# Substitutions in a nanobody modelled against a heme biosynthesis enzyme

The target was an enzyme of heme biosynthesis from Cytophagales, possibly a single domain of it: MNPDRVKQLEKFLQEDPNDSFSIYALALEYLPSNKLKSEELFNNLLKNHPDYIGTYYHAAALQSELGNIEKAETIYTNGISKAKELNEAHALRELQSAYTNFQFEND

The starting binder was this nanobody (VHH), numbered sequentially along its chain like the target: QVKLEESGGGLVQAGGSLRLSCAASGSTSSLFFTGWFRQAPGKEREFVADIKLSNDRTYYADSVKGRFTIYRDNYKNTVYLQMNSLKPEDTAVYYCNALDKRTLETYWGQGTQVTVSS

Predicted starting complex, target first:
């Protein structure tokens, strides 16, 4: 976690709470060191910015790491559906691959 | 990839002014912000100011508020730090940095020395 980058992004988010990139970048900054804060930020993205396609991969992986397997599956399947809707072929391929690995590991 | 180059440092008397420049080259179209940090000898690098490139919103460290102004010009490849009312404690190597929102990579310049004599 880079404390100065976190401070920079938190200030920008305070001034523009709907900036999905700032939320996403903060979620990634917190991911190694504060998984609860990261989860909160990804949940914000899933609820308020569902078309921000980058969220689904990281949010599902975090939920799987936390042992929330049913929630992780929901996020993967919602992300695959959203990627198809938005015609995001690269994100779709990556999400499908990640979901397949997730299913194998939790079989 | 992005390359950042600082310029405009030098020696100035207390109370004087300097303007630092951070010129960005390479694949700069997805930079999210550009900022300035400084490092005095024996101290950790500290935040000075930044600017969000989509809307020119700015943020400053408390120690420089009212004295320093960060802005960019109409050419979009250069960010400036106008430093007024300089104090000896502003003496440091000043680094610019940037974040690319597409790659999430952070870039740093090589730094420019600012020395404020009493």
């Amino acid at each position: 976690m880079n404390p100065d980058r976190v401070k920079q992004l938190e200030k920008f988010l305070q001034e523009d709470p709907n900036d999905s990139f700032s939320i996403y970048a903060l979620a990634l900054e917190y991911l190694p060191s504060n998984k609860l804060k990261s989860e909160e930020l990804f949940n914000n993205l899933l609820k308020n910015h569902p078309d921000y396609i980058g969220t689904y991969y990281h949010a599902a992986a975090l939920q799987s790491e936390l042992g929330n397997i049913e929630k992780a599956e929901t996020i993967y399947t919602n992300g695959i559906s959203k990627a198809k809707e938005l015609n995001e072929a690269h994100a779709l391929r990556e999400l499908q691959s990640a979901y397949t690995n997730f299913q194998f590991e939790n079989d | 990839q992005v390359k950042l180059e600082e310029s405009g440092g030098g020696l100035v008397q207390a109370g004087g002014s300097l303007r630092l420049s951070c010129a960005a080259s390479g694949s700069t179209s997805s930079l999210f912000f550009t900022g300035w940090f400084r490092q005095a000898p024996g101290k950790e690098r500290e935040f000075v100011a930044d600017i969000k490139l989509s809307n020119d919103r700015t943020y400053y460290a408390d120690s420089v508020k009212g004295r320093f102004t960060i802005y960019r010009d109409n050419y979009k490849n250069t960010v400036y730090l106008q430093m007024n009312s300089l104090k000896p404690e502003d003496t440091a190597v000043y680094y610019c940095n940037a974040l690319d929102k597409r790659t999430l990579e952070t870039y740093w310049g090589q730094g420019t020395q600012v020395t404020v004599s009493s």

All structures and changes in binding described here were computational predictions, and none was checked by experiment.

## Candidate 1

With p.Phe33Leu in CDR1, the nanobody ranked worse than the starting design, which remained the current lead. The binder's Phe33 had rested against target Gln8 and Phe12. Leucine kept the hydrophobic character without the flat ring, but the variant could not be placed reliably on the target, so its contacts offered no explanation.

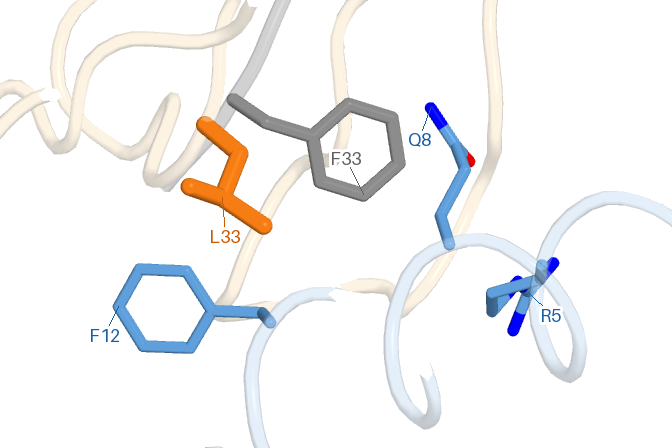
The p.Phe33Leu site, with the old side chain in gray, the new one in orange, and target Arg5, Gln8 and Phe12 in blue. Here and below, any dashes link polar atoms that lie close in one sampled model; the text follows the consensus of the predictions, so the two can differ.

## Candidate 2

The pair p.Phe33Tyr and p.Leu104Ile scored below the current lead. Tyrosine added a hydroxyl to the CDR1 ring beside target Gln8 and Phe12, while isoleucine moved the branch point of a CDR3 side chain that had lain against target Phe21. Both were conservative changes, yet the modelled binding mode was uncertain, and their effects could not be separated.

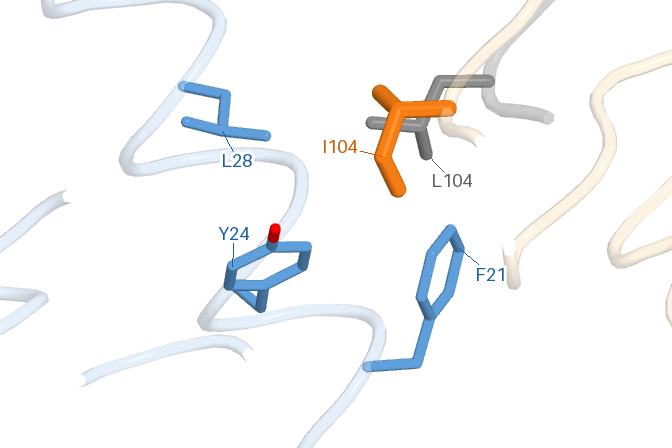
The p.Leu104Ile site with target Phe21, Tyr24 and Leu28.

## Candidate 3

For p.Gly35Thr in CDR1, predicted affinity was lower than for the current lead. The binder's Gly35 had only grazed target Gln8. No dependable complex emerged with threonine, whose branched side chain may have needed room that glycine had left free.

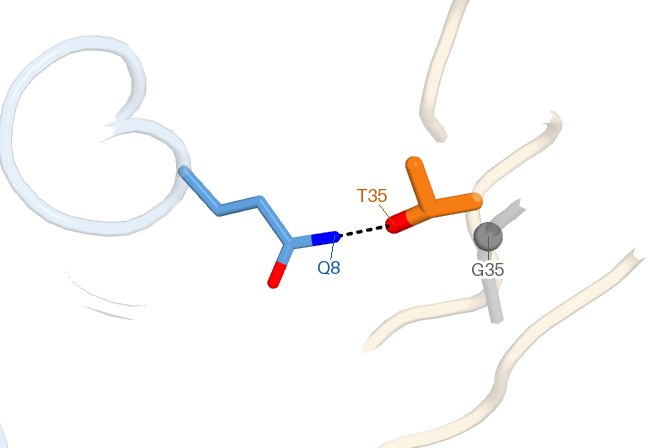
Close-up of p.Gly35Thr beside target Gln8.

## Candidate 4

The substitution p.Asp50Ile in CDR2 had a negative predicted effect. In the current lead, Asp50 hydrogen-bonded to target Gln8 and lay against target Phe12. Isoleucine could suit an aromatic neighbour but had nothing to offer the glutamine amide. That missing polar partner was a plausible cause, although the variant's placement was too uncertain to show it.

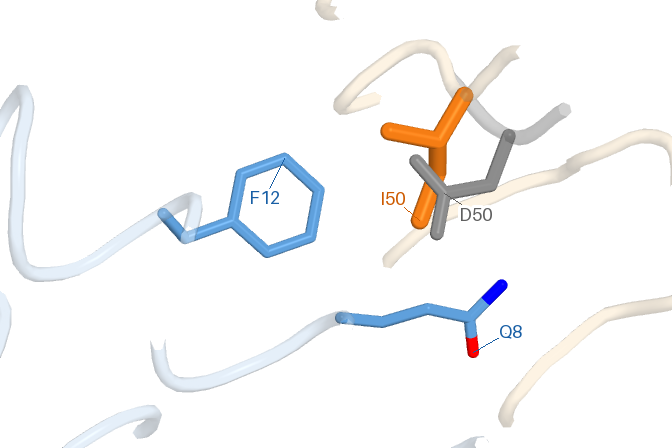
The p.Asp50Ile substitution with target Gln8 and Phe12.

## Candidate 5

Together, p.Arg57Lys and p.Tyr59Val in CDR2 scored above the current lead, and both were carried forward. The binder's Arg57 had only brushed target Phe12 and Glu15, whereas Lys57 packed against Phe12 and formed a salt bridge with Asp16 in a target loop. Binder Tyr59 had contacted target Lys11, and the smaller valine also met Phe12 and Glu15.

A compact side chain may have let this part of CDR2 settle closer to the target helix, with the lysine supplying a complementary charge. Neither substitution was tested alone, so the gain belonged to the pair.

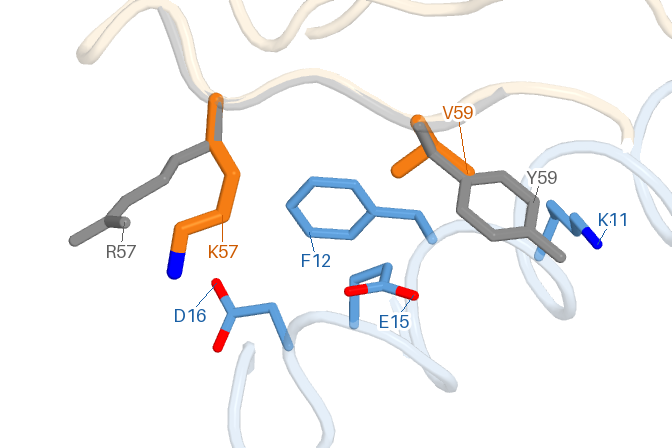
The p.Tyr59Val and p.Arg57Lys sites with target Lys11, Phe12, Glu15 and Asp16, the old binder superposed on the new pose.

## Candidate 6

Introducing p.Lys101Met into CDR3 gave a nanobody that ranked worse than the current lead. Methionine lay against target Phe21 as lysine had, but without the positive charge, which can interact favorably with an aromatic ring. The visible losses were elsewhere: binder Phe33 left target Leu9, and binder Asp50 lost its hydrogen bond and packing with target Gln8. This suggested a shift in how the whole binder sat.

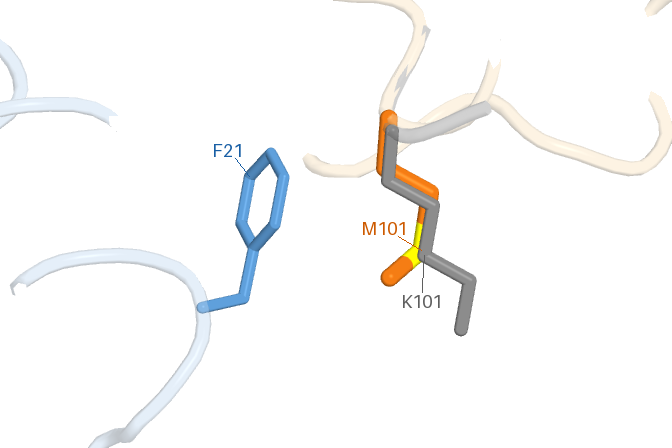
Close-up of p.Lys101Met against target Phe21.

## Candidate 7

With p.Lys52Leu in CDR2, predicted affinity was far lower than for the current lead. The binder's Lys52 had done two jobs, packing against target Phe12 and forming a salt bridge with Asp19 in the target loop. Leucine could provide only the hydrocarbon part. No reliable complex was obtained, and the loss of charge beside an acidic loop was a likely reason.

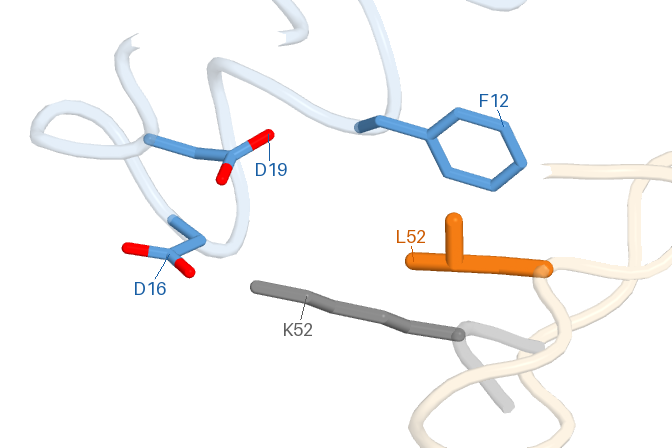
The p.Lys52Leu site with target Phe12, Asp16 and Asp19.

## Candidate 8

The CDR3 pair p.Asn97Gln and p.Leu104Ala ranked far worse than the current lead and had no well-defined binding mode. Binder Asn97 had hydrogen-bonded to target Gln8, while binder Leu104 had covered target Phe21 and bonded to target Arg5 through its backbone. Glutamine's extra methylene could have misplaced the amide. Alanine could in principle keep the backbone bond but offered little surface to the ring. Either change, or both, might have been responsible.

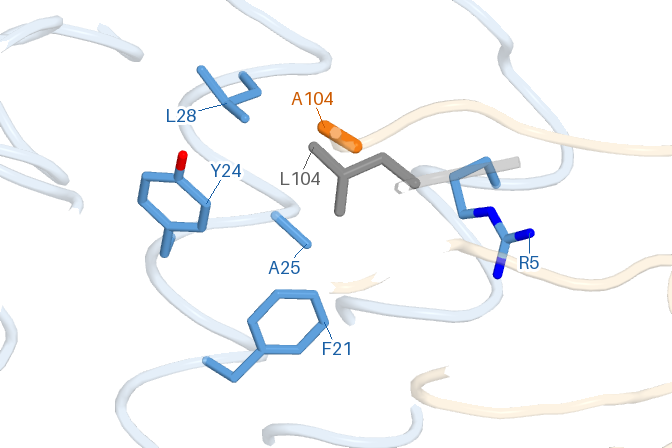
The p.Leu104Ala site with target Arg5, Phe21, Tyr24, Ala25 and Leu28.

## Candidate 9

The predicted effect of p.Leu99Ile in CDR3 was negative, and the current lead kept its leucine. Both isomers packed against target Arg5 and Phe21, where a nonpolar side chain could meet the arginine's aliphatic stem and the aromatic ring. With the partners unchanged, the contacts did not explain the drop.

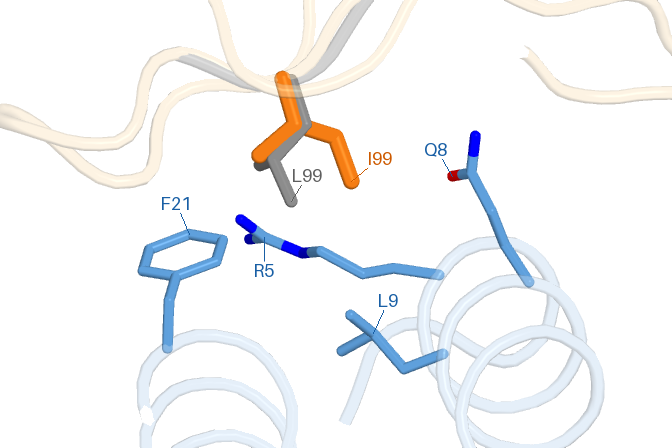
Close-up of p.Leu99Ile among target Arg5, Gln8, Leu9 and Phe21.

## Candidate 10

Made this time alongside Lys57 and Val59, p.Phe33Leu scored below the current lead. The binder's Phe33 had contacted target Gln8, Leu9 and Phe12, and leucine retained Gln8 and Phe12 but no longer reached Leu9. Leucine had now fallen short in two backgrounds, though the lost contact was not necessarily the cause.

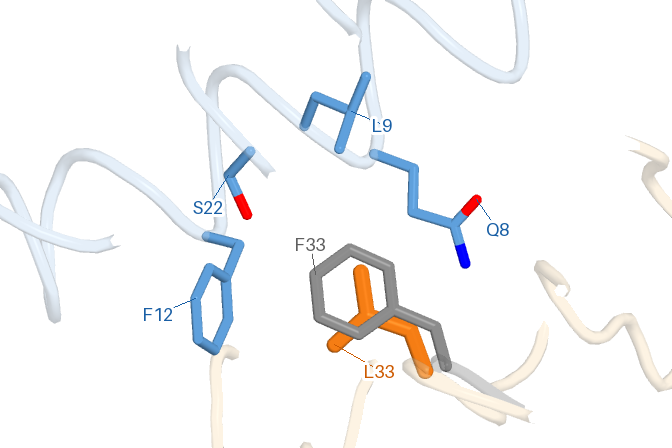
The p.Phe33Leu site with target Gln8, Leu9, Phe12 and Ser22.

## Candidate 11

With p.Phe33Asn, predicted affinity was higher, and this variant became the current lead. Asparagine kept only target Phe12 as a packing partner, giving up Gln8 and Leu9. Nearby, binder Asp50 exchanged its packing on target Gln8 for packing on Phe12, and binder Lys57 lost its salt bridge with target Asp16.

These contacts did not account for the gain. Since asparagine also gave up Leu9, losing that contact could hardly explain the leucine result by itself. A small polar amide may simply have suited the surroundings of target Gln8 and binder Asp50 better than either hydrophobic side chain.

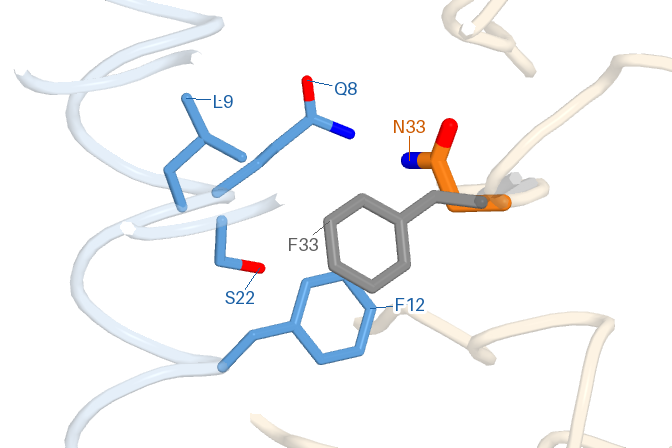
The p.Phe33Asn site with target Gln8, Leu9, Phe12 and Ser22.

## Candidate 12

The CDR1 substitution p.Phe32Leu scored far below the current lead. The binder's Phe32 had spanned target Phe12 and Phe21, forming a small aromatic cluster. Leucine was still hydrophobic but lacked a broad, flat face to set against those rings. That may have been decisive, although the variant had no trustworthy pose to inspect.

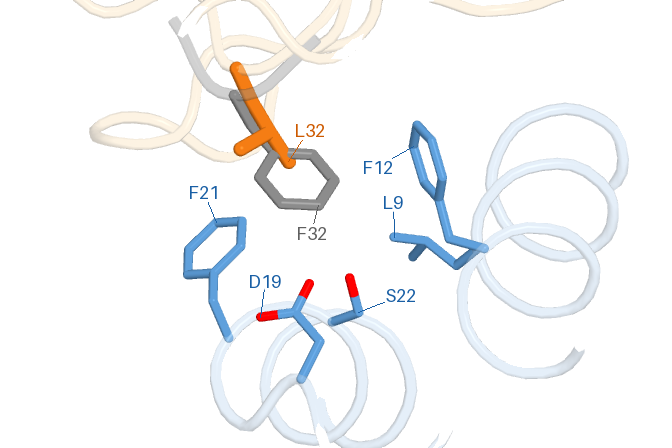
Close-up of p.Phe32Leu with target Leu9, Phe12, Asp19, Phe21 and Ser22.

## Candidate 13

At the same position, p.Phe32Met had a strongly negative predicted effect, and the current lead kept Phe32. Methionine is longer and more flexible than leucine and often packs well against aromatic rings, yet it too left the complex poorly defined. The two results suggested that target Phe12 and Phe21 called for the shape of a ring as well as hydrophobicity.

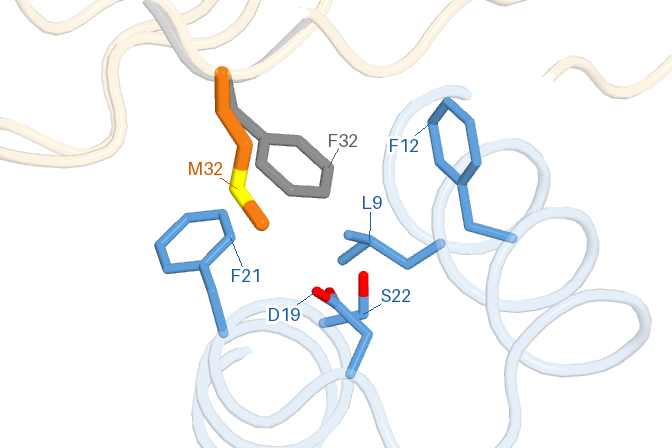
The p.Phe32Met variant superposed on the earlier design's pose, with target Leu9, Phe12, Asp19, Phe21 and Ser22.

## Candidate 14

Combining p.Gly35Thr in CDR1 with p.Asp50Arg in CDR2 gave a far lower predicted affinity than the current lead and no reliable placement. Threonine again added bulk where glycine had just skimmed target Gln8. Arginine replaced the short, acidic hydrogen-bond partner of Gln8 with a long cation, facing a target helix that carried Arg5, Lys7 and Lys11. Crowding and repulsion were both plausible, but threonine had already scored lower alone, and arginine's share was unknown.

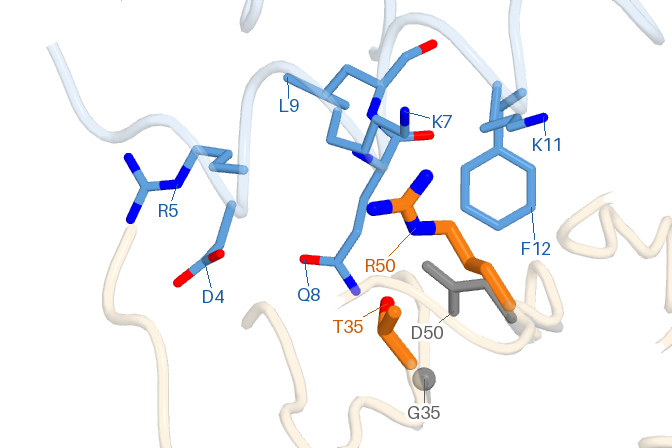
The p.Asp50Arg and p.Gly35Thr variant superposed on the earlier design's pose, with target residues including Arg5, Lys7, Gln8, Lys11 and Phe12.

## Candidate 15

Repeated in the Asn33 background, p.Leu99Ile ranked better than the current lead and was carried forward. Isoleucine again kept leucine's partners, target Arg5 and Phe21. The new contact was a distant one, a hydrogen bond from the backbone of binder framework residue Tyr60 to target Lys11.

Candidate 9 had made the same substitution with Phe33 present and ranked worse. The preference at position 99 therefore appeared to depend on position 33, perhaps through a small adjustment in how the nanobody was seated.

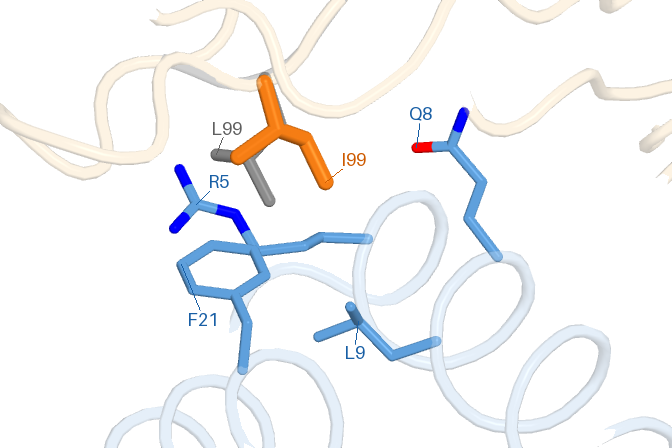
The p.Leu99Ile site with target Arg5, Gln8, Leu9 and Phe21.

## Candidate 16

The CDR2 pair p.Asp50Ser and p.Lys52Ala scored far below the current lead. Binder Asp50 had hydrogen-bonded to target Gln8 and packed on Phe12, whereas serine made only a marginal contact with Gln8. Alanine still touched Phe12 but could not keep the salt bridges that Lys52 by then made with target Asp16 and Asp19. The binder's Tyr60 also lost its backbone bond to target Lys11.

New contacts did not compensate. Binder Asn33 hydrogen-bonded to target Gln8, binder Lys57 bonded to the backbone of target Glu15, and binder Ile99 reached target Leu9. The result agreed with the single substitutions at positions 50 and 52 in suggesting that their native polar contacts mattered, without apportioning the loss between them.

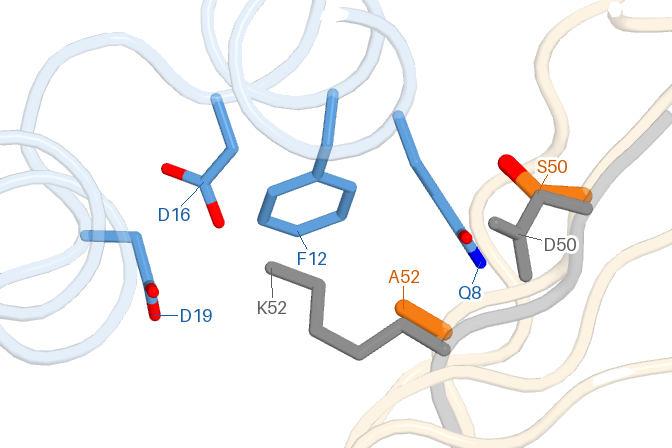
The p.Lys52Ala and p.Asp50Ser sites with target Gln8, Phe12, Asp16 and Asp19.

## Candidate 17

A nanobody carrying p.Phe32Ile in CDR1 and p.Ile51Thr in CDR2 ranked far worse than the current lead and could not be positioned with confidence. Binder Phe32 had lain against target Phe12, Asp19 and Phe21, while binder Ile51 had been at the fringe of target Phe12. Losing the ring fitted the leucine and methionine results, but the more polar threonine might also have disturbed the nanobody's own packing.

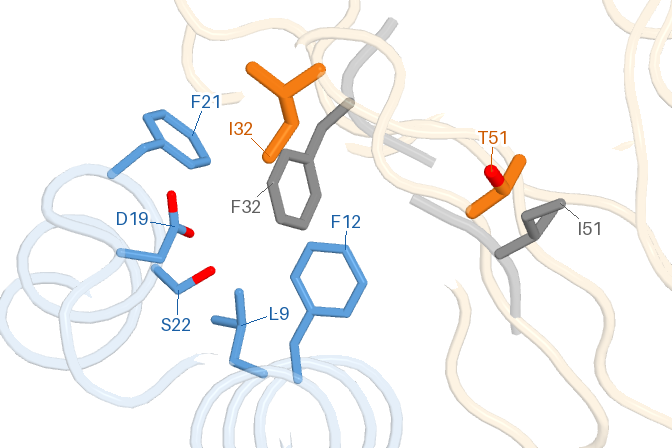
The p.Phe32Ile and p.Ile51Thr sites with target Leu9, Phe12, Asp19, Phe21 and Ser22.

## Candidate 18

For p.Gly35Tyr, the predicted effect relative to the current lead was strongly negative. A large ring replaced the binder's glycine at the edge of target Gln8, and no convincing complex was found. Taken with threonine, this suggested that the sparse contact at position 35 did not mark a cavity that could usefully be filled.

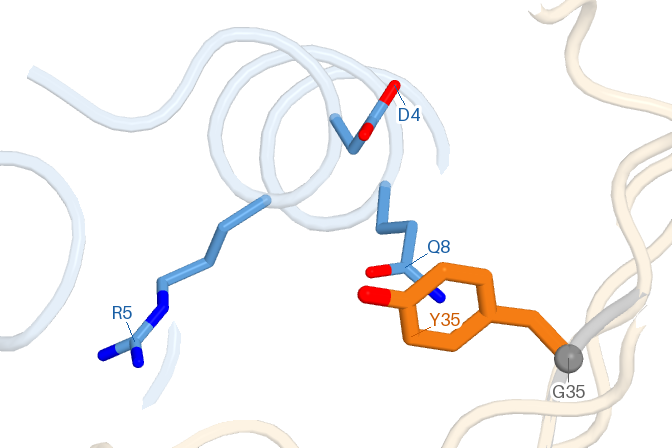
The p.Gly35Tyr variant superposed on the earlier design's pose, with target Asp4, Arg5 and Gln8.

## Candidate 19

With p.Ile99Tyr in CDR3, predicted affinity was far lower than for the current lead. Tyrosine kept target Arg5 and Phe21 as partners and extended to target Ala25. Elsewhere, binder Asp50 gained packing on target Gln8, while binder Phe32 lost contact with target Asp19. The contacts did not clearly explain so large a drop, but the bulky, hydroxyl-bearing ring may have strained a site that accommodated leucine or isoleucine.

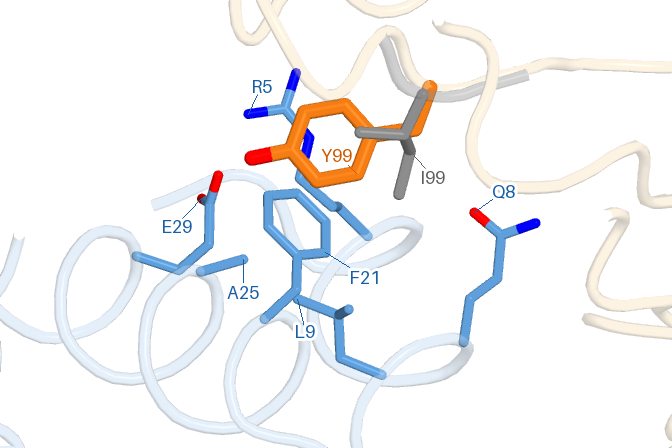
Close-up of p.Ile99Tyr with target Arg5, Gln8, Leu9, Phe21, Ala25 and Glu29.

## The final design and what the target favored

The best design overall was candidate 15, which carried p.Phe33Asn, p.Arg57Lys, p.Tyr59Val and p.Leu99Ile. It ranked far better than the starting nanobody, and its interface was predicted with confidence.

Its sequence was: QVKLEESGGGLVQAGGSLRLSCAASGSTSSLFNTGWFRQAPGKEREFVADIKLSNDKTVYADSVKGRFTIYRDNYKNTVYLQMNSLKPEDTAVYYCNAIDKRTLETYWGQGTQVTVSS

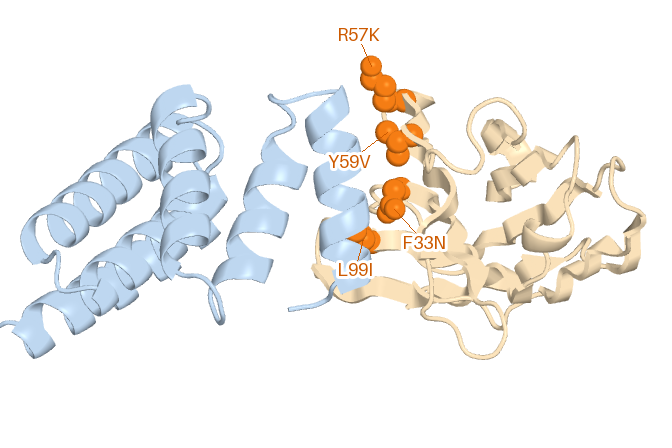
The whole final complex, with the target in pale blue, the binder in pale orange and the side chains that differ from the start as orange spheres.

The predictions favored a binder that covered target Phe12 and Phe21 and matched the polar groups around them. Binder Phe32 spanned the two rings, and every candidate that replaced it fared far worse. On the Phe21 side, the preferred residues were a mid-sized aliphatic at binder position 99, lysine at 101 and leucine at 104, although 104 was only ever changed in pairs. On the Phe12 side, the preference was for the small, polar Asn33, and for Lys57 and Val59 as a pair.

Target Gln8 was best served by short hydrogen-bonding side chains, binder Asp50 and Asn97, with glycine left at 35. The target's acidic loop, Asp16 and Asp19, favored a long cation at binder position 52. Further modelled contacts, whose individual worth was untested, tied the binder to the target's first helix: Arg45 formed a salt bridge with target Asp4, Thr106 hydrogen-bonded to target Arg5, and Phe37, Phe47 and Trp108 supplied framework packing.

The predictions argued against removing the ring at binder position 32, neutralizing 50, 52 or 101, adding bulk at 35, and placing leucine at 33 or tyrosine at 99. They did not reward extra contacts for their own sake, and they favored isoleucine over leucine at 99 only once asparagine occupied position 33.